# Side-chain substitutions in a minibinder against a DUF2384 domain protein

Target, a DUF2384 domain-containing protein from unclassified Betaproteobacteria: MNFDSMPAVLTHPIHADIGGSKVSLARLAELLALPRVPKAERDLPEIVARRVAPEAIYRLIDAGIAARYLEFIIPPRTLSHRKHRGERLTLDESDRAVRAARLLALADTIFGDHTKALVWLSAPASQFAGKSAFELMVSEAGARLVEEALLRVDEGYFA

Starting minibinder, 73 residues: SLEEDFRRGKEMLERMNPEQRAAFLREFRRFIEAREAAAAAAGDDEDDEEEEEELEDLEYLYLSLVKAADELN

This is the structural model for those sequences.
Amino acid sequence: MNFDSMPAVLTHPIHADIGGSKVSLARLAELLALPRVPKAERDLPEIVARRVAPEAIYRLIDAGIAARYLEFIIPPRTLSHRKHRGERLTLDESDRAVRAARLLALADTIFGDHTKALVWLSAPASQFAGKSAFELMVSEAGARLVEEALLRVDEGYFA
Amino acid sequence: SLEEDFRRGKEMLERMNPEQRAAFLREFRRFIEAREAAAAAAGDDEDDEEEEEELEDLEYLYLSLVKAADELN
């Protein structure tokens, strides 16, 4: 009943007044191949500083981010080299990987459905000047706009 | 050669639909993983440098074909 009276975008999980970020830390650990689930988002700077394993990129591909969008994190030849030499991503590559994973995890929570999250992130949108959220996340400024848009979806018309 | 392997793989992908492309890439990934597991079981004191380069090239081929499939889809 109540779902019939709400736009599909507004039928997803309640926003984060339940004591924190809408970013699932367990989902972040899965997407980034972390050895343990972070205690809070404030732990992410240390995760970046310790650098992320290259397996994270393969997990992001498996999660449905097209490879062309992941090239901003690390070029394919470089990724292959790092994987097979047992090297971690650099600090900058790790920061970009965390950015992508964080936006996907946030969308997963807000939509309550991974497929719906991917559809939203992939769709060209007028609020993004005809670009998709995936196209915007290649820059820090674009990623911030995507996060703001996701939070508006979660909070409804007025946050 | 890596270039020839990519050309052949891309030609195969061109004949597939998106679902078939995904299945092909999953099997290619499993093939690489099997090669990695066999290398690990053989130990560290064999021709590791040459095998590592071969595995690195296979991984790059995989990533290149993933990108090609995304473009075809």

The site is a mostly helical surface of the target. It offers nonpolar side chains at Y58, A67, P76 and L79, and a polar, basic stretch at R77, S80, H81, K83 and H84. The binder meets it mainly with helix 3, assisted by helix 2. All structures and outcomes here are computed predictions, not assay results. Each candidate is made from, and compared with, the best design so far, called the template. Substitutions always refer to the binder.

Candidate 1. In G9I/F28M/E59L/N73D, only E59 is a steady interface residue: it hydrogen-bonds to target Y58 and H84 and lies against S80 and K83. The calculation disfavors the candidate. L59 still touches Y58, S80 and K83, but cannot hydrogen-bond through its side chain and leaves H84. Removing a carboxylate from this polar patch is a plausible cause, though the other substitutions may contribute.

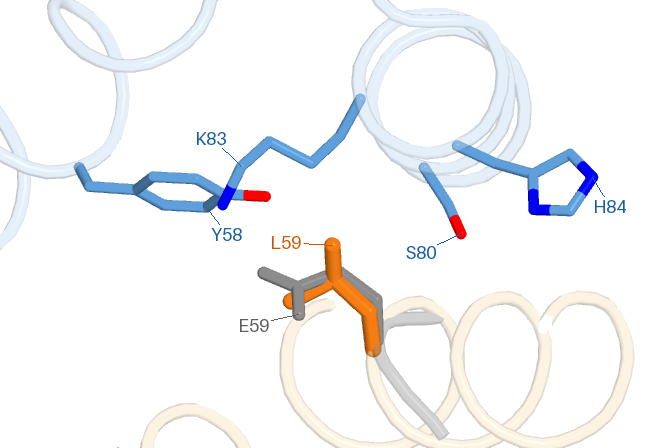
E59L beside target Y58, S80, K83 and H84, with the old side chain gray, the new one orange and target residues blue. Here and below, any dashes link polar atoms that lie close in one sampled model; the description keeps to bonds found in a majority of the models.

Candidate 2. V66L replaces a helix 3 valine that only grazes target I61 and A67. The modelled interaction gets stronger, and this candidate becomes the template. Leucine, longer by one carbon, rests against both residues. It probably buries nonpolar surface that valine could hardly reach, outweighing a lost contact between binder Y62 and target Y58.

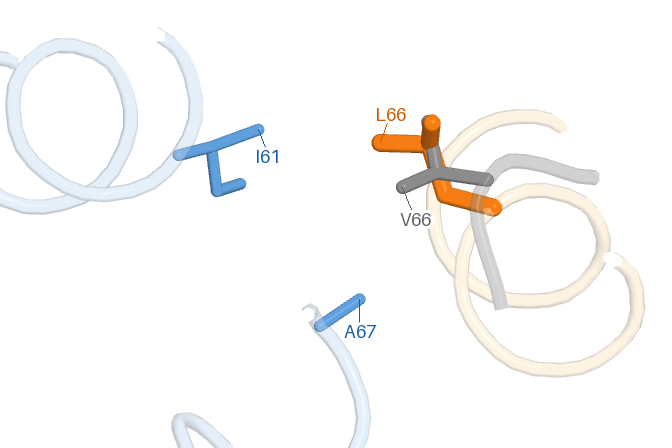
V66L with target I61 and A67.

Candidate 3. E56V/E59K/Y60S/K67Y alters much of helix 3. Binder E56 engages target S80, H81 and H84; E59 engages Y58, S80, K83 and H84; Y60 covers P76 and R77; and K67 forms a salt bridge with target E71. By the model, the candidate is far less likely to bind. It cannot be placed reliably, so its contacts are unknown. Putting lysine near target K83 and removing an aromatic ring could both be costly, but their effects cannot be separated.

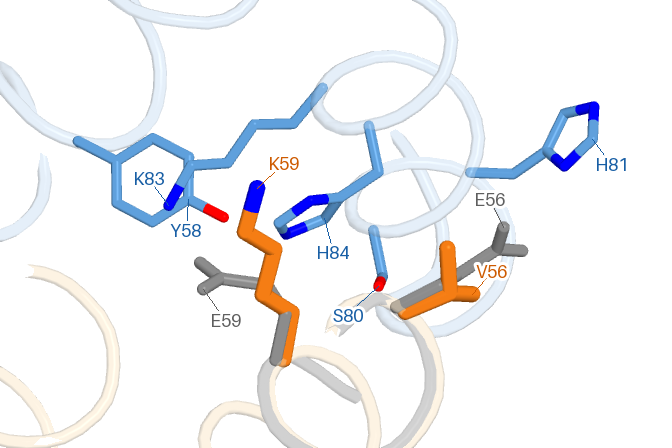
E56V and E59K, overlaid on the template's pose, with target Y58, S80, H81, K83 and H84.

Candidate 4. L55H changes a helix 3 leucine that leans on target H84. The candidate underperforms in silico. Histidine touches the same residue, so the contacts do not explain the decline. Its greater polarity or lower helix propensity may be responsible.

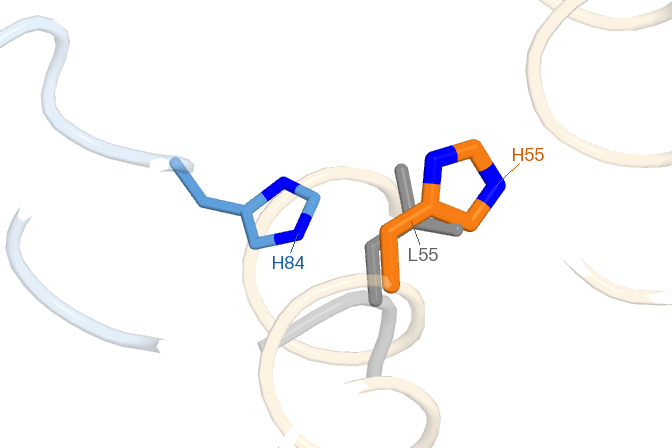
L55H next to target H84.

Candidate 5. E36Y replaces a helix 2 glutamate that forms a salt bridge with target K83 and a hydrogen bond with H84. The substitution is predicted to destabilize the complex. Tyrosine lies against K83 but makes neither bond. Nearby contacts also shift: binder E52 gains a backbone hydrogen bond to target H84, while E56 and Y60 lose theirs to S80. An uncharged ring seems a poor exchange for a carboxylate beside lysine.

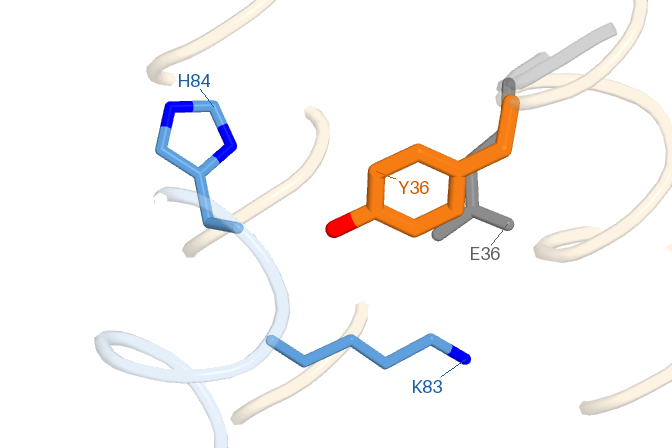
E36Y with target K83 and H84.

Candidate 6. E56H acts on the glutamate that sits among target S80, H81 and H84, hydrogen-bonding to H81 and, through backbone, to S80. The modelled interaction gets much weaker. Histidine keeps the same neighbors and the S80 bond, but the bond to H81 disappears, as does the one between binder Y60 and target S80. A flexible carboxylate probably suits the target's histidines better than another imidazole does.

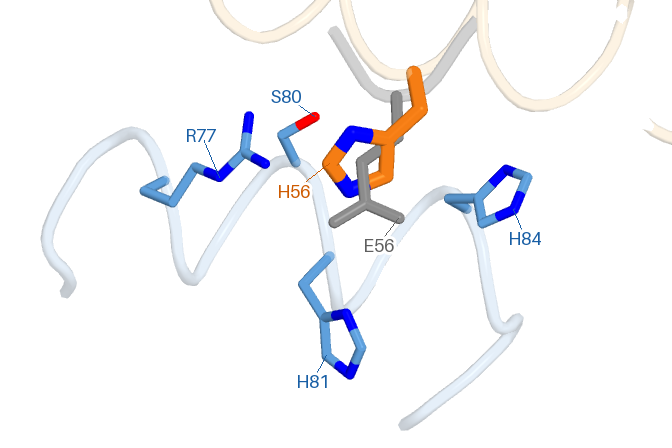
E56H among target R77, S80, H81 and H84.

Candidate 7. Y60F removes the hydroxyl from a tyrosine that covers target P76 and R77 and has a backbone hydrogen bond with S80. The prediction is essentially unchanged, and the template stays. Phenylalanine keeps the P76 and R77 contacts without the S80 bond. The ring therefore appears to do the useful work, which also points to the H81 bond as the more important loss in candidate 6.

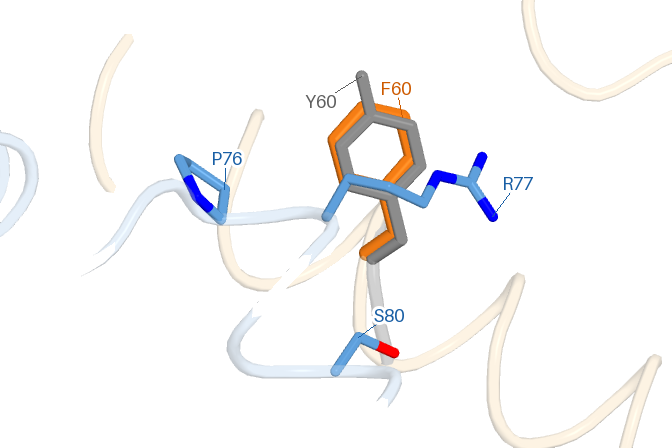
Y60F with target P76, R77 and S80.

Candidate 8. L66G deletes the side chain that rests on target I61 and A67. The calculation strongly disfavors this candidate. Glycine leaves I61 and scarcely reaches A67. The order glycine, valine, leucine suggests that nonpolar reach pays here, although glycine may also loosen helix 3.

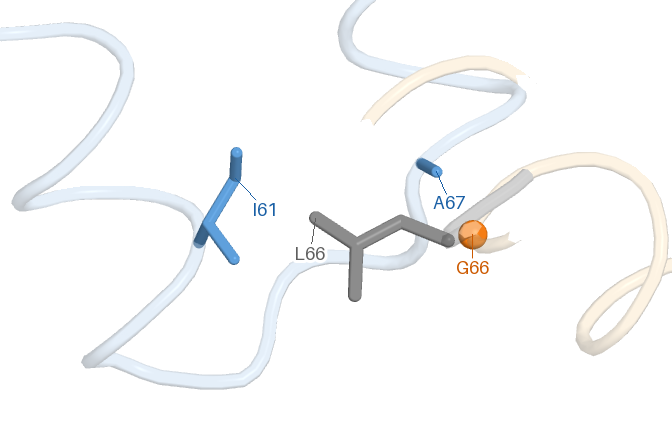
L66G opposite target I61 and A67.

Candidate 9. E36M/E56Q/E59D/D70A changes four acidic residues. In the template, E36 and E59 form salt bridges with target K83, E56 bonds to H81, and D70 pairs with R68. The candidate is less likely to bind, by the model. M36 touches target K83 and H84 without polar bonds, Q56 loses the H81 bond, and binder A70 only brushes target A67. D59 keeps its salt bridge and hydrogen-bonds to Y58 and H84. The loss of acidic groups may explain the result, but no single substitution can be blamed.

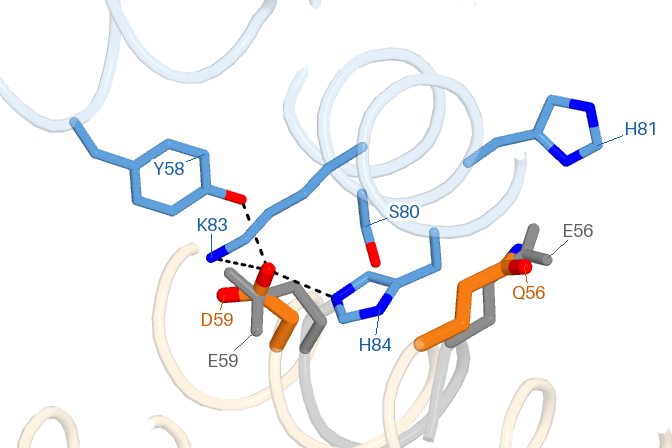
E59D and E56Q with target Y58, S80, H81, K83 and H84.

Candidate 10. L63I substitutes an isomer for the helix 3 leucine nestled against target Y58, P76 and L79. The modelled interaction weakens. Isoleucine retains P76 and L79 but exchanges Y58 for S80. Since size is conserved, shape is the likely cause: branching close to the backbone directs the side chain away from the tyrosine ring.

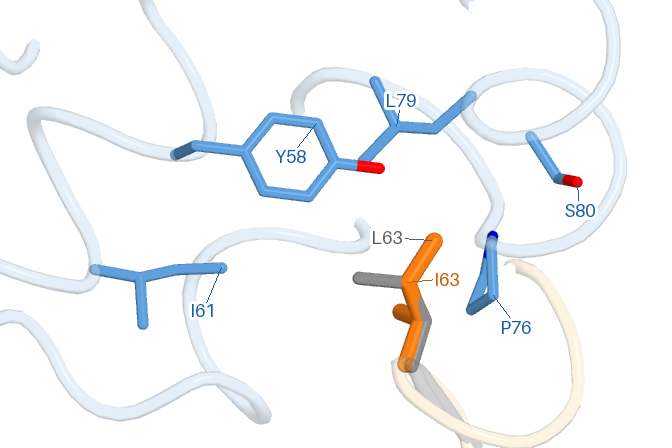
L63I amid target Y58, I61, P76, L79 and S80.

Candidate 11. D70F replaces an aspartate near the end of helix 3 that touches target A66 and forms a salt bridge with R68. The candidate underperforms in silico by a wide margin. Phenylalanine contacts target A66, R68 and Y69, but cannot pair with the arginine's charge. This edge of the site seems to suit a small polar group better than a bulky ring, even one that touches more of the target.

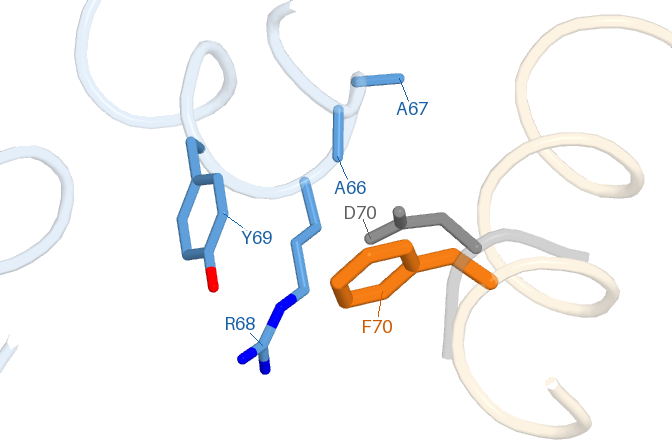
D70F with target A66, A67, R68 and Y69.

Candidate 12. R29D/L55E/E56V/Y60W involves helices 2 and 3. Binder R29 forms a salt bridge with target D62, L55 touches H84, E56 bonds to H81 and S80, and Y60 covers P76 and R77. The combination is predicted to destabilize the complex severely. No dependable binding geometry emerges. D29 could repel target D62, and valine lacks the carboxylate of E56, but neither explanation is tested alone.

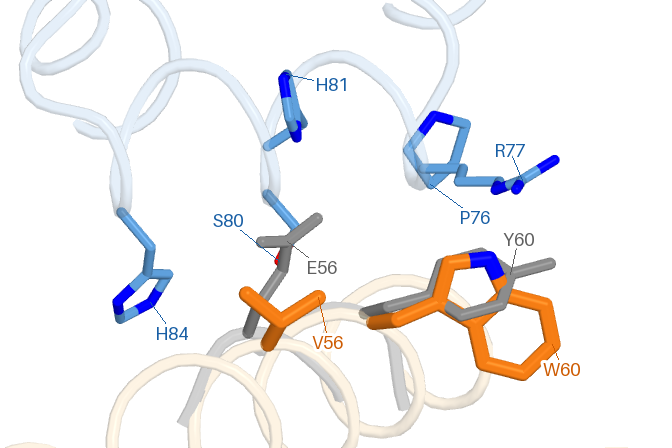
E56V and Y60W, superimposed on the template's pose, with target P76, R77, S80, H81 and H84.

Candidate 13. E59D, taken by itself, shortens the glutamate that hydrogen-bonds to target Y58, pairs with K83 and touches S80 and H84. The calculation favors it, and it becomes the template. Aspartate gives up S80, keeps the Y58 bond and the salt bridge, and adds a hydrogen bond to H84. The shorter side chain probably positions the same charge better, with less flexibility to lose. The decline in candidate 9 thus likely came from its other substitutions.

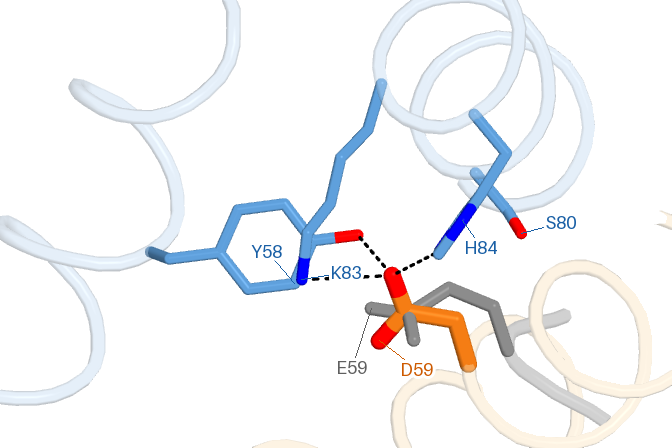
E59D with target Y58, S80, K83 and H84.

Candidate 14. E52W/E56D/D57G/Y62M changes helix 3 residues with different partners: E52 bonds to target H84, E56 to H81 and S80, and D57 to R77, while Y62 skims I61. Binding becomes much less likely, by the model. The binder's position is too uncertain to assign contacts. Two carboxylates vanish, another is shortened and a glycine enters the helix, any of which might contribute.

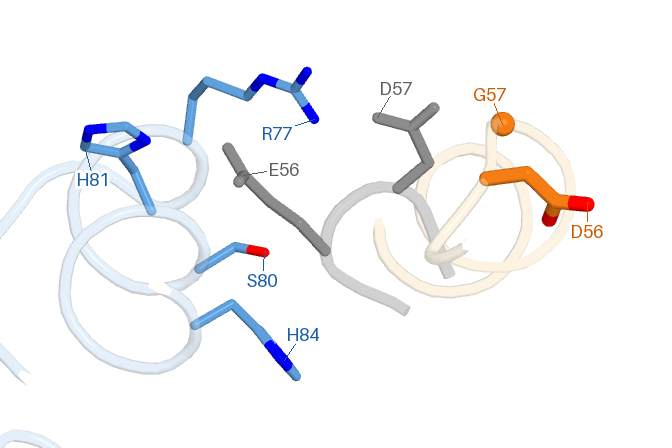
E56D and D57G, placed on the template's pose, with target R77, S80, H81 and H84.

Candidate 15. In E11R/N17T/L66W/K67I, binder E11 and N17 have no lasting target contact. L66 rests on target I61 and A67, and K67 forms a salt bridge with target E71. This candidate outperforms the template in silico and replaces it. W66 reaches target L70 as well as I61 and A67, while I67 lies against target A67, E71 and P76. Binder D70 shifts from target R68 to A67, and binder E71 comes near the like-charged target E71. Broader nonpolar coverage plausibly outweighs this repulsion and the lost salt bridges, though the credit belongs to the set as a whole.

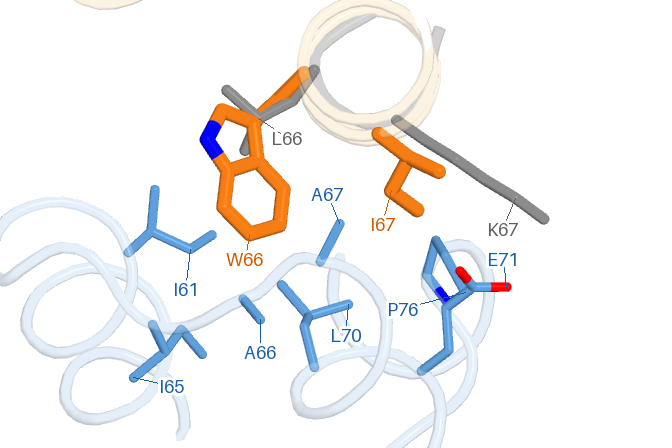
L66W and K67I with target I61, A67, L70, E71 and P76.

Candidate 16. R8E reverses the charge of a helix 1 residue that makes no steady contact with the target. The candidate is heavily disfavored by the calculation. The model finds no reliable placement for it, and interface contacts offer no explanation. An effect on the binder's own fold, or on its already negative net charge, is possible.

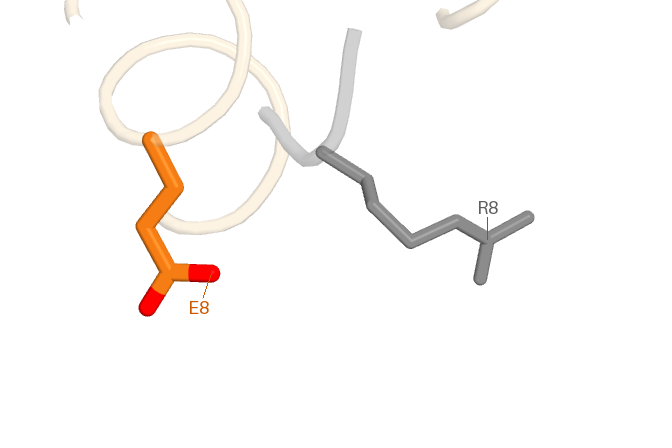
R8E, overlaid on the template's pose, with no target residue close enough to draw.

The best design is candidate 15, which differs from the start by E11R/N17T/E59D/V66W/K67I. It is predicted to be far more likely to bind than the starting design, and its interface is modelled with confidence.

Final sequence: SLEEDFRRGKRMLERMTPEQRAAFLREFRRFIEAREAAAAAAGDDEDDEEEEEELEDLDYLYLSLWIAADELN

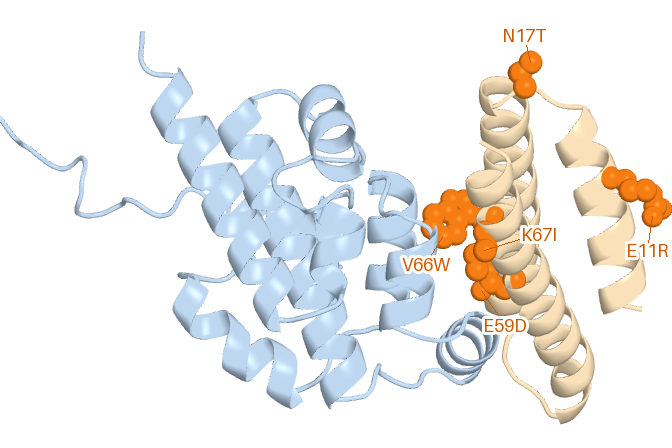
The final complex, with the target pale blue, the binder pale orange and side chains that differ from the start as orange spheres.

Against this target, the predictions favor a helix with an acidic region followed by a nonpolar one. The acidic region needs glutamate at binder position 56 for target H81 and aspartate at 59 for target Y58, K83 and H84, supported by E36 from helix 2. Binder D57 and R29 form modelled salt bridges with target R77 and D62, though neither is tested alone.

For nonpolar contact, the calculations favor leucine at binder position 55, tyrosine or phenylalanine at 60 over target P76 and R77, and leucine at 63 against target Y58, P76 and L79. Position 66 prefers a large hydrophobic side chain directed at target I61 and A67. Leucine helps on its own, while tryptophan is supported only in a combination that includes isoleucine at 67.

The predictions argue against removing the carboxylates that face the target's basic stretch, and against histidine at binder position 55, isoleucine at 63, glycine at 66 and phenylalanine at 70. They also disfavor glutamate at position 8, so even substitutions away from the interface need checking.